The surface this binder covers lies on a mitogen-activated protein kinase from malvid plants. It is a patch where helices meet short strands and loops, presenting a mixture of acidic, polar and hydrophobic side chains.

Target sequence: MLMEPSSGSGDRSIKGISIHGGLYVQYNVYGNLFQVPSKYVPPIRPIGRGAYGIVCAAVNSETREEVAIKKIGNAFDNRIDAKRTLREIKLLRHLDHENVIALKDIIRPPQRENFNDVYIVYELMDTDLHQIIRSNQSLADDHCRYFLYQVLRGLKYVHSANVLHRDLKPGNLFLNANCDLKSEILGLQGLHLKPIS

The binder is a nanobody, and it starts as: ELQLVESGGGLVQAGGSLTVSCAASGFTFSRRAMGWSRQAPGKERELVAGINPFGWTKYADTVKGRFTISRDNAKNTLYLQMNSLKPEDTAMYYCARLRSLRLTSDSIAYWGQGTQVTVSG

The predicted pose of the binder on its target:
Amino acid sequence: MLMEPSSGSGDRSIKGISIHGGLYVQYNVYGNLFQVPSKYVPPIRPIGRGAYGIVCAAVNSETREEVAIKKIGNAFDNRIDAKRTLREIKLLRHLDHENVIALKDIIRPPQRENFNDVYIVYELMDTDLHQIIRSNQSLADDHCRYFLYQVLRGLKYVHSANVLHRDLKPGNLFLNANCDLKSEILGLQGLHLKPIS
Amino acid sequence: ELQLVESGGGLVQAGGSLTVSCAASGFTFSRRAMGWSRQAPGKERELVAGINPFGWTKYADTVKGRFTISRDNAKNTLYLQMNSLKPEDTAMYYCARLRSLRLTSDSIAYWGQGTQVTVSG
Repeated sequence: MLMEPSSGSGDRSIKGISIHGGLYVQYNVYGNLFQVPSKYVPPIRPIGRGAYGIVCAAVNSETREEVAIKKIGNAFDNRIDAKRTLREIKLLRHLDHENVIALKDIIRPPQRENFNDVYIVYELMDTDLHQIIRSNQSLADDHCRYFLYQVLRGLKYVHSANVLHRDLKPGNLFLNANCDLKSEILGLQGLHLKPIS
Repeated sequence: ELQLVESGGGLVQAGGSLTVSCAASGFTFSRRAMGWSRQAPGKERELVAGINPFGWTKYADTVKGRFTISRDNAKNTLYLQMNSLKPEDTAMYYCARLRSLRLTSDSIAYWGQGTQVTVSG
């Protein structure tokens, strides 16, 4: 949770430093370097962390939409994997289905020493199925059927687009407040856990 | 053919209680975040309570602790139990279908005709 106290305790929000002539803003997110174009504005809110890197929520000032920005560290460490990885990102950019998370943007760091990292910008979702299951809420049969239907709808589309199926887990099945389900199709690394700070 | 029909409004004395209801049709109620907004004369519409399909609720600070939102997905009905009513709660109360559980006017996708609640002091 991001808080901004008014008394002499200082800011609790994550502060950015302008870099690359003001074209990027750099943040320190739990010790992780997070470099994004200046159009993505605070509040920068950490919403997930795993072995691959970190995910933050932000606002795109040009569209006023909330987004999830997923940093994938060392995405291009292997020359062969780099070509495969770029091809997978290209495929993800072409996916357009209501039950598949839309890729909004791809960010490369501004400096060559960080070019092994990539940032993928997705639409922001409210929760995922793993969190719902963990909340110990009984899902009504109608909800379960509707989620399964949406998973299958998304899978049918992905298979018709010849996209490599990876791993569908509850943590990859995202939901908004209106039970719209969108699958994250794993291109680089899975994001299965969303730490709550 | 989407319809939200509010009922249960009326005149109540300060400190009293009232429950308003909303009958929903024309969409799959159990899959939608729902809420209650209100508008007093000369004031902007205020979203006072919201509830998502899983029963998670949010309340405006002005009503927290006094109002309780609930839903009955089997009956396609949304409720607002209002306790400890104050004259400033006097408003037209609207059932709303929400885009998100944020309590801002941007969250309201559709609303009904409303039911008047008048609190006399």

Residues are numbered sequentially along each chain, without an antibody numbering scheme. Every structure and every effect on binding here is computed rather than measured. Each candidate is built on, and compared with, the best design so far, called the template.

At the start, the binder's CDR1 loop places Arg31 in a salt bridge with target Asp142 and against target Tyr146 and Cys179. In CDR2, Phe54 rests among target Ile132, Leu139, His143, Phe147 and Cys179, while CDR3 makes backbone hydrogen bonds to target Asn178.

The first candidate is R32Y, in CDR1, and predicted affinity is maintained. Tyrosine lies against target Asn178 as arginine does, although binder Arg99 loses its backbone hydrogen bond to that residue. The positive charge at position 32 appears dispensable, but the template stays as it is.

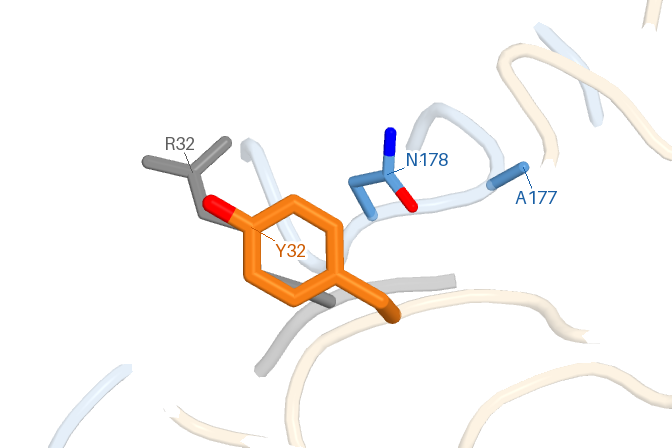
R32Y beside target Ala177 and Asn178, with the old side chain gray, the new one orange and target residues blue. Here and below, any dashes link polar atoms that lie close in one sampled model; a bond that most other predictions lack is treated as absent in the text.

The modeled complex suggests that P53S, L98I and S100T together loosen binding. In the template, Pro53 of CDR2 touches target Ala177 and Cys179; in CDR3, Leu98 bonds through its backbone to target Asn178 and Ser100 grazes target Ala177. The candidate cannot be placed reliably, so its contacts offer no explanation, and it is dropped.

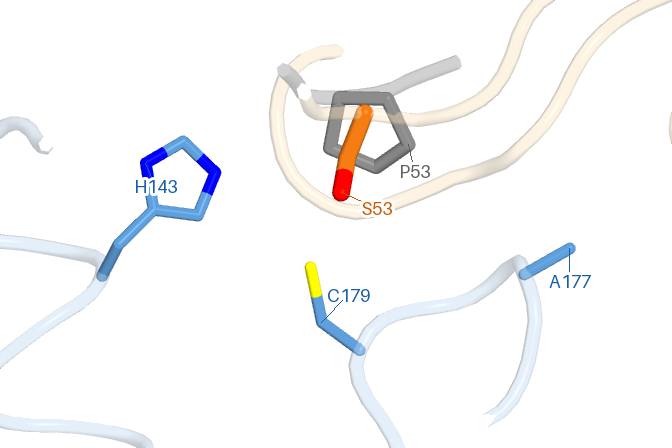
P53S with target His143, Ala177 and Cys179.

When introduced into CDR1, R31Y and A33F are predicted to impair binding severely. Tyrosine cannot reproduce the salt bridge to target Asp142, and phenylalanine may crowd target Ala177, which binder Ala33 already touches. With no dependable structure, either explanation remains an inference.

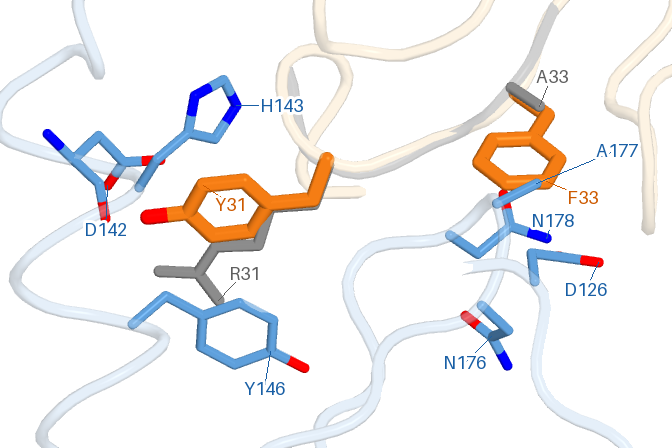
R31Y and A33F laid onto the earlier design's pose, near target Asp142, Tyr146, Ala177 and Asn178.

For the candidate with P53Q and R99S, predicted affinity is lower than the template's. A flexible polar side chain replaces the compact proline against target Ala177 and Cys179, and serine replaces an arginine whose backbone bonds to target Asn178. The binding geometry becomes uncertain, and neither change is kept.

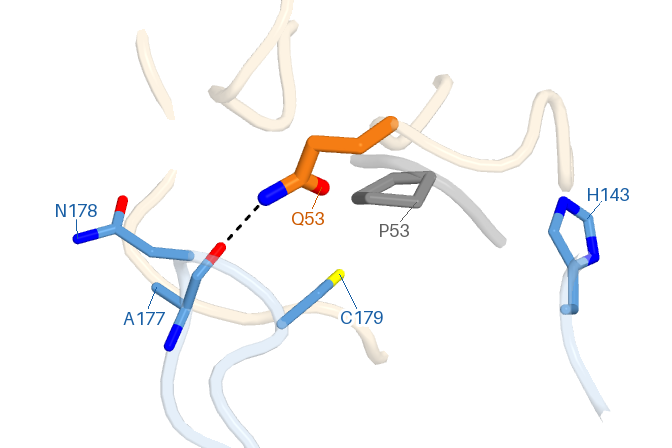
P53Q with target His143, Ala177, Asn178 and Cys179.

Modeled binding by the N52S, W56H and L98T candidate resembles that of the template. In CDR2, Ser52 gives up a faint contact with target Ala177, and His56 only brushes target Ser135, on which the tryptophan rests. Backbone hydrogen bonds to target Asn178 disappear at binder positions 33, 98 and 99, suggesting that they contribute little. The template is unchanged.

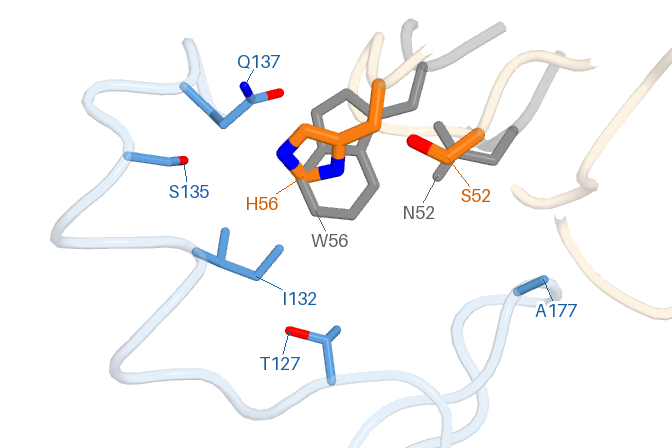
W56H and N52S with target Ile132, Ser135, Gln137 and Ala177.

Should L101N be adopted in CDR3, the target is expected to be held more tightly. Leucine hardly reaches target Ala177, whereas asparagine donates a hydrogen bond to target Asp126. An amide plausibly suits this acidic neighborhood better than an underused hydrophobic group. This candidate becomes the template.

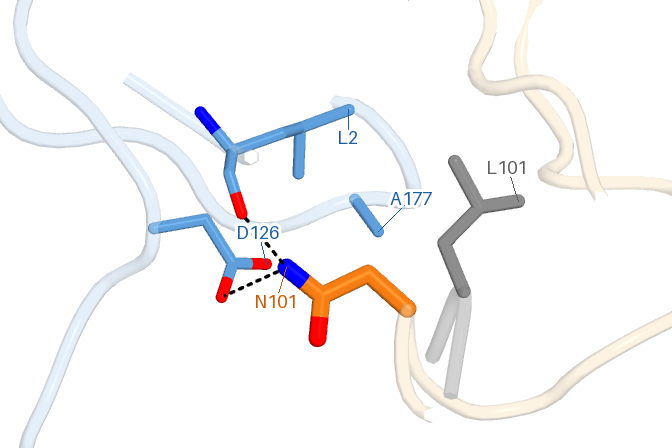
L101N with target Leu2, Asp126 and Ala177.

Next come R31L and W56L, and predicted affinity worsens sharply. Leucine has no charge to offer target Asp142, and it is much smaller than binder Trp56, which in this template leans on target Thr127. No trustworthy complex emerges, and the effects cannot be separated.

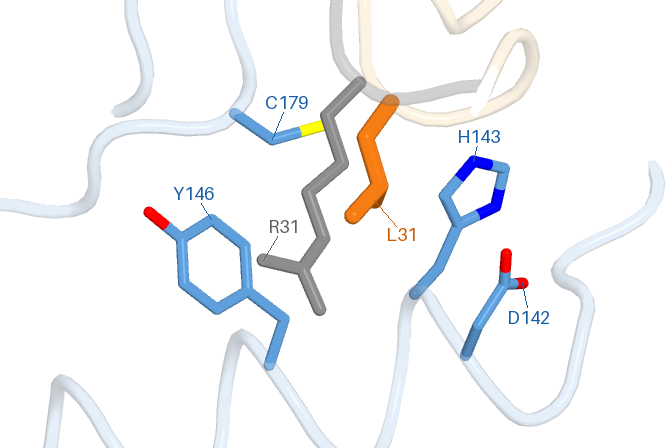
R31L with target Asp142, His143, Tyr146 and Cys179.

Modeling suggests that R31Y with R32L greatly loosens binding. These CDR1 arginines supply the salt bridge to target Asp142 and the packing against target Asn178, respectively, and without them the binder finds no settled placement. Since position 32 tolerates tyrosine, suspicion falls mainly on the loss of binder Arg31.

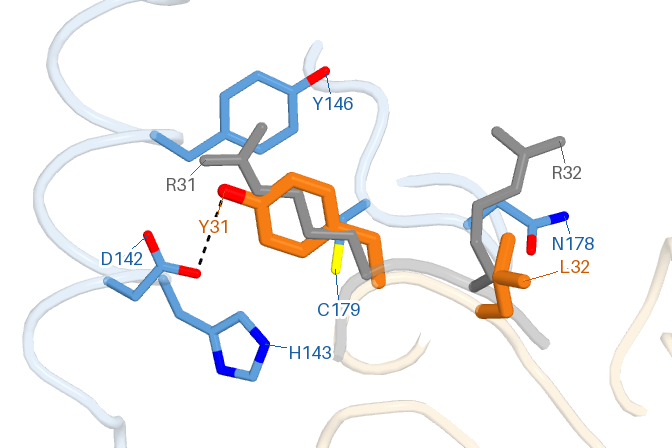
R31Y and R32L with target Asp142, Tyr146, Asn178 and Cys179.

Introduced together, R31I and W56F strongly impair predicted binding, again leaving the geometry unresolved. Keeping an aromatic ring at binder position 56 does not rescue the design. The shared feature of the large losses so far is removal of binder Arg31, which suggests that hydrophobic bulk cannot replace its pairing with target Asp142.

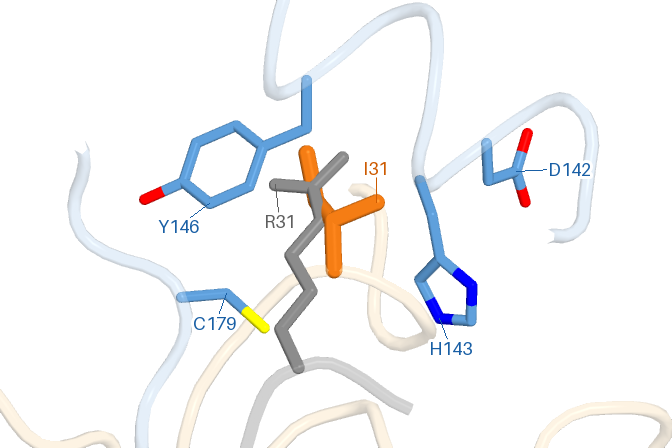
R31I with target Asp142, His143, Tyr146 and Cys179.

With W56M and N101L, computed affinity is lower than the template's. Methionine trades tryptophan's contact with target Thr127 for target Gln131, Ile132 and Ser135, and binder Arg102 gains a salt bridge to target Asp126. Restoring leucine, however, removes the hydrogen bond from binder Asn101 to that aspartate, and the new contacts apparently do not compensate.

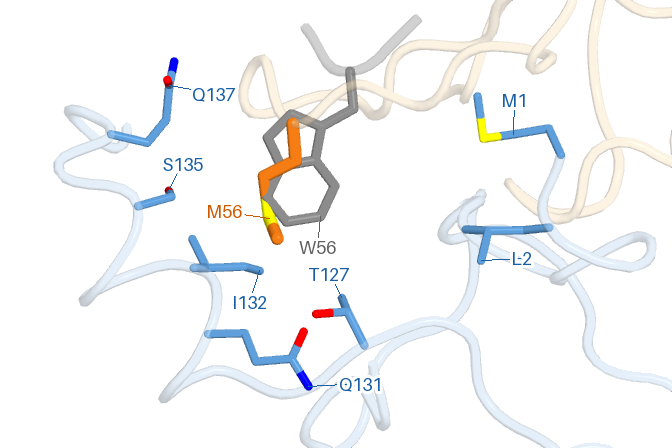
W56M with target Thr127, Gln131, Ile132 and Ser135.

Predicted binding by the R32Y and P53Y candidate trails that of the template. Binder Tyr32 still meets target Asn178, while Tyr53 keeps the proline's contacts and bonds to the backbone of target Asn176. Yet binder Phe54 loses touch with target Cys179, and binder Arg99 loses its bond to target Asn178. An added hydrogen bond need not mean a net gain.

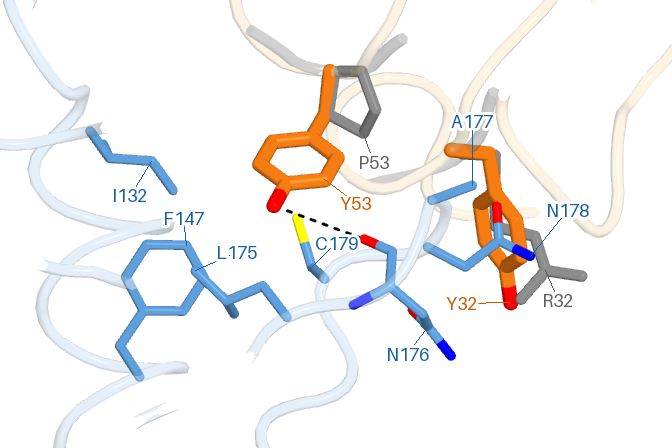
P53Y and R32Y with target Phe147, Asn176, Ala177, Asn178 and Cys179.

Should R32Q, P53F and G55D be adopted, the predicted hold on the target is tighter. Binder Phe53 reaches beyond the proline's contacts to target His143 and Phe147, and pairs backbone to backbone with target Ala177. Binder Phe54 leaves target Phe147 and Cys179 for target Gln137, to which binder Trp56 now hydrogen-bonds. The new Gln32 makes only glancing contact and Asp55 no lasting one, so the phenyl ring is the likeliest contributor, though it is not tested alone. All three changes enter the template.

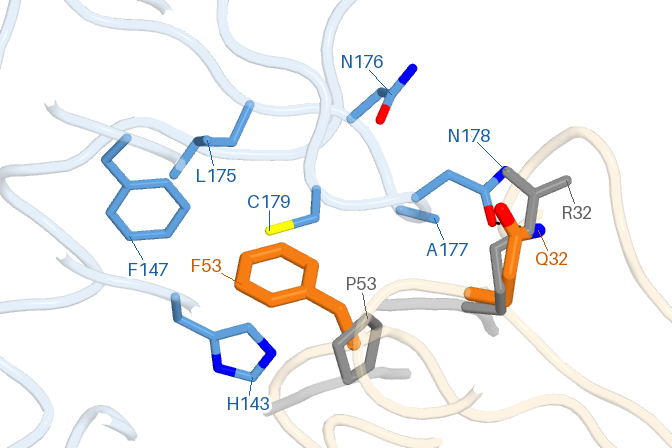
P53F and R32Q with target His143, Phe147, Ala177, Asn178 and Cys179.

The next candidate carries S30Y, R31N and W56M, and predicted affinity worsens. Binder Tyr30 adds packing against target Asp142 and His143. Asn31 stays against target Tyr146 and Cys179 but lacks the salt bridge, while Met56 gives up most of tryptophan's packing and its bond to target Gln137. Either loss could outweigh the gain.

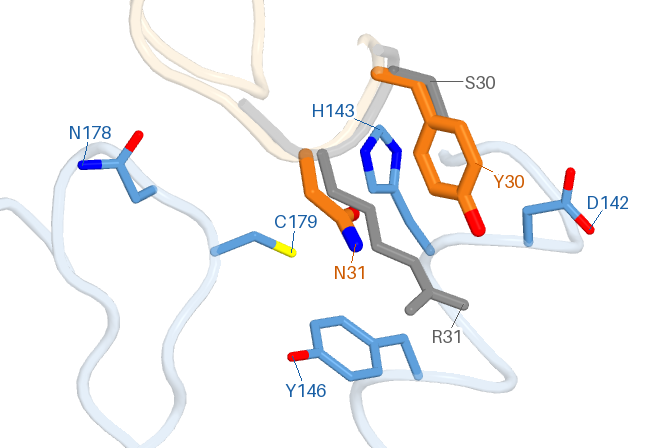
R31N and S30Y with target Asp142, His143, Tyr146 and Cys179.

The modeled complex suggests that A33G with T104S tightens binding. Binder Ala33 rests against target Ala177; glycine instead bonds to that residue backbone to backbone. Similar bonds join binder Arg31 to target Cys179 and binder Arg99 to target Ala177, as those to target Asn178 fall away. Removing the methyl group may let the main chains approach more closely. In CDR3, Ser104 hydrogen-bonds to target Glu66, where threonine has no stable partner. Either change may be responsible, and both are carried forward.

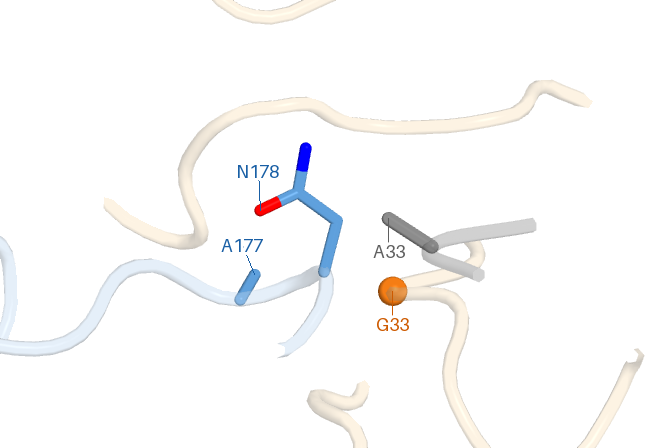
A33G with target Ala177 and Asn178.

When introduced alone, F53N is predicted to impair binding severely. The template's phenyl ring nestles among target His143, Phe147, Leu175, Ala177 and Cys179, and with asparagine no reliable complex forms. A small amide probably cannot fill this largely nonpolar site, so the phenylalanine stays.

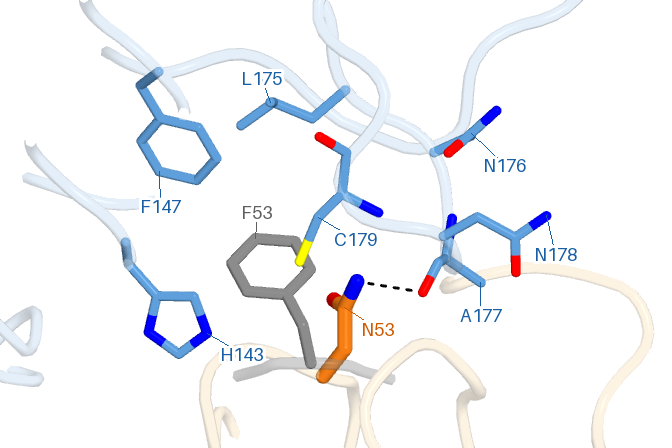
F53N with target His143, Phe147, Leu175, Ala177 and Cys179.

For F54L with W56Y, predicted affinity is far lower than the template's. Binder Leu54 keeps target Ile132 and Gln137 but no longer reaches Ser138 and Leu139. Binder Tyr56 merely skims target Ser135 and Gln137, losing tryptophan's packing and hydrogen bond. The backbone pairings of binder Arg31 and Arg99 also vanish, so the larger CDR2 side chains may help seat the whole interface.

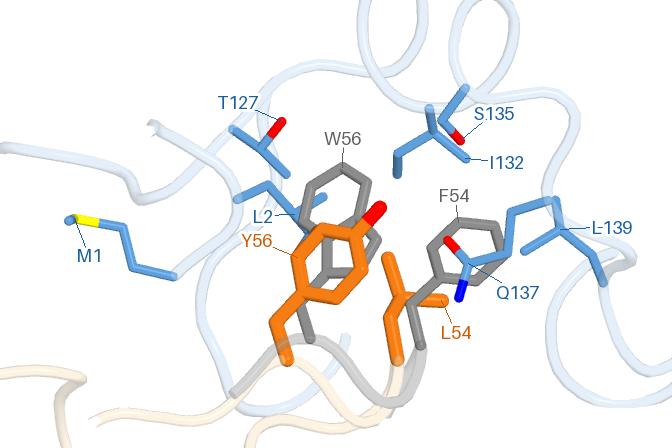
F54L and W56Y with target Thr127, Ile132, Ser135, Gln137 and Leu139.

The best design therefore carries R32Q, A33G, P53F, G55D, L101N and T104S. It is predicted to bind far better than the start, with a confidently modeled interface.

Final sequence: ELQLVESGGGLVQAGGSLTVSCAASGFTFSRQGMGWSRQAPGKERELVAGINFFDWTKYADTVKGRFTISRDNAKNTLYLQMNSLKPEDTAMYYCARLRSNRLSSDSIAYWGQGTQVTVSG

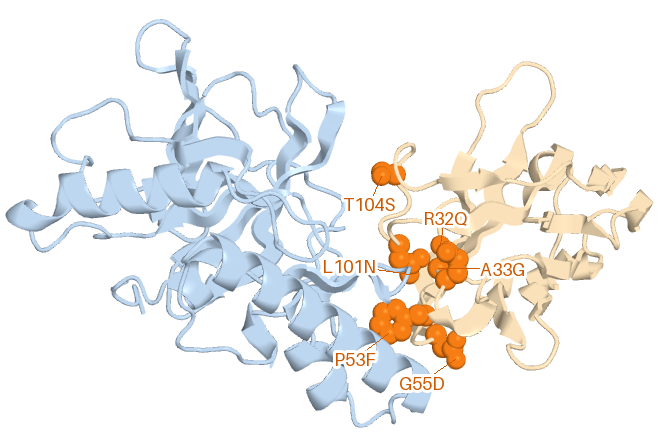
The final complex, with the target pale blue, the binder pale orange and side chains that differ from the start as orange spheres.

The predictions favor a binder with an aromatic CDR2: Phe53 in the nonpolar site around target Phe147 and Leu175, Phe54 against target Ile132 and Leu139, and Trp56 across target Thr127, Gln131 and Ile132, bonding to Gln137. In CDR1, they favor Arg31 opposite target Asp142, and probably glycine at position 33, where the backbone meets target Ala177. In CDR3, they favor hydrogen-bond donors and positive charge, with Ser100, Asn101, Arg102 and Ser104 facing the acidic patch of target Glu66 and Asp126.

They argue against leucine at binder position 101 and asparagine at 53. On the less direct evidence of combined changes, they also argue against other polar residues at 53, tyrosine included, and against replacing Arg31, adding bulk at 33, or shrinking positions 54 and 56 together.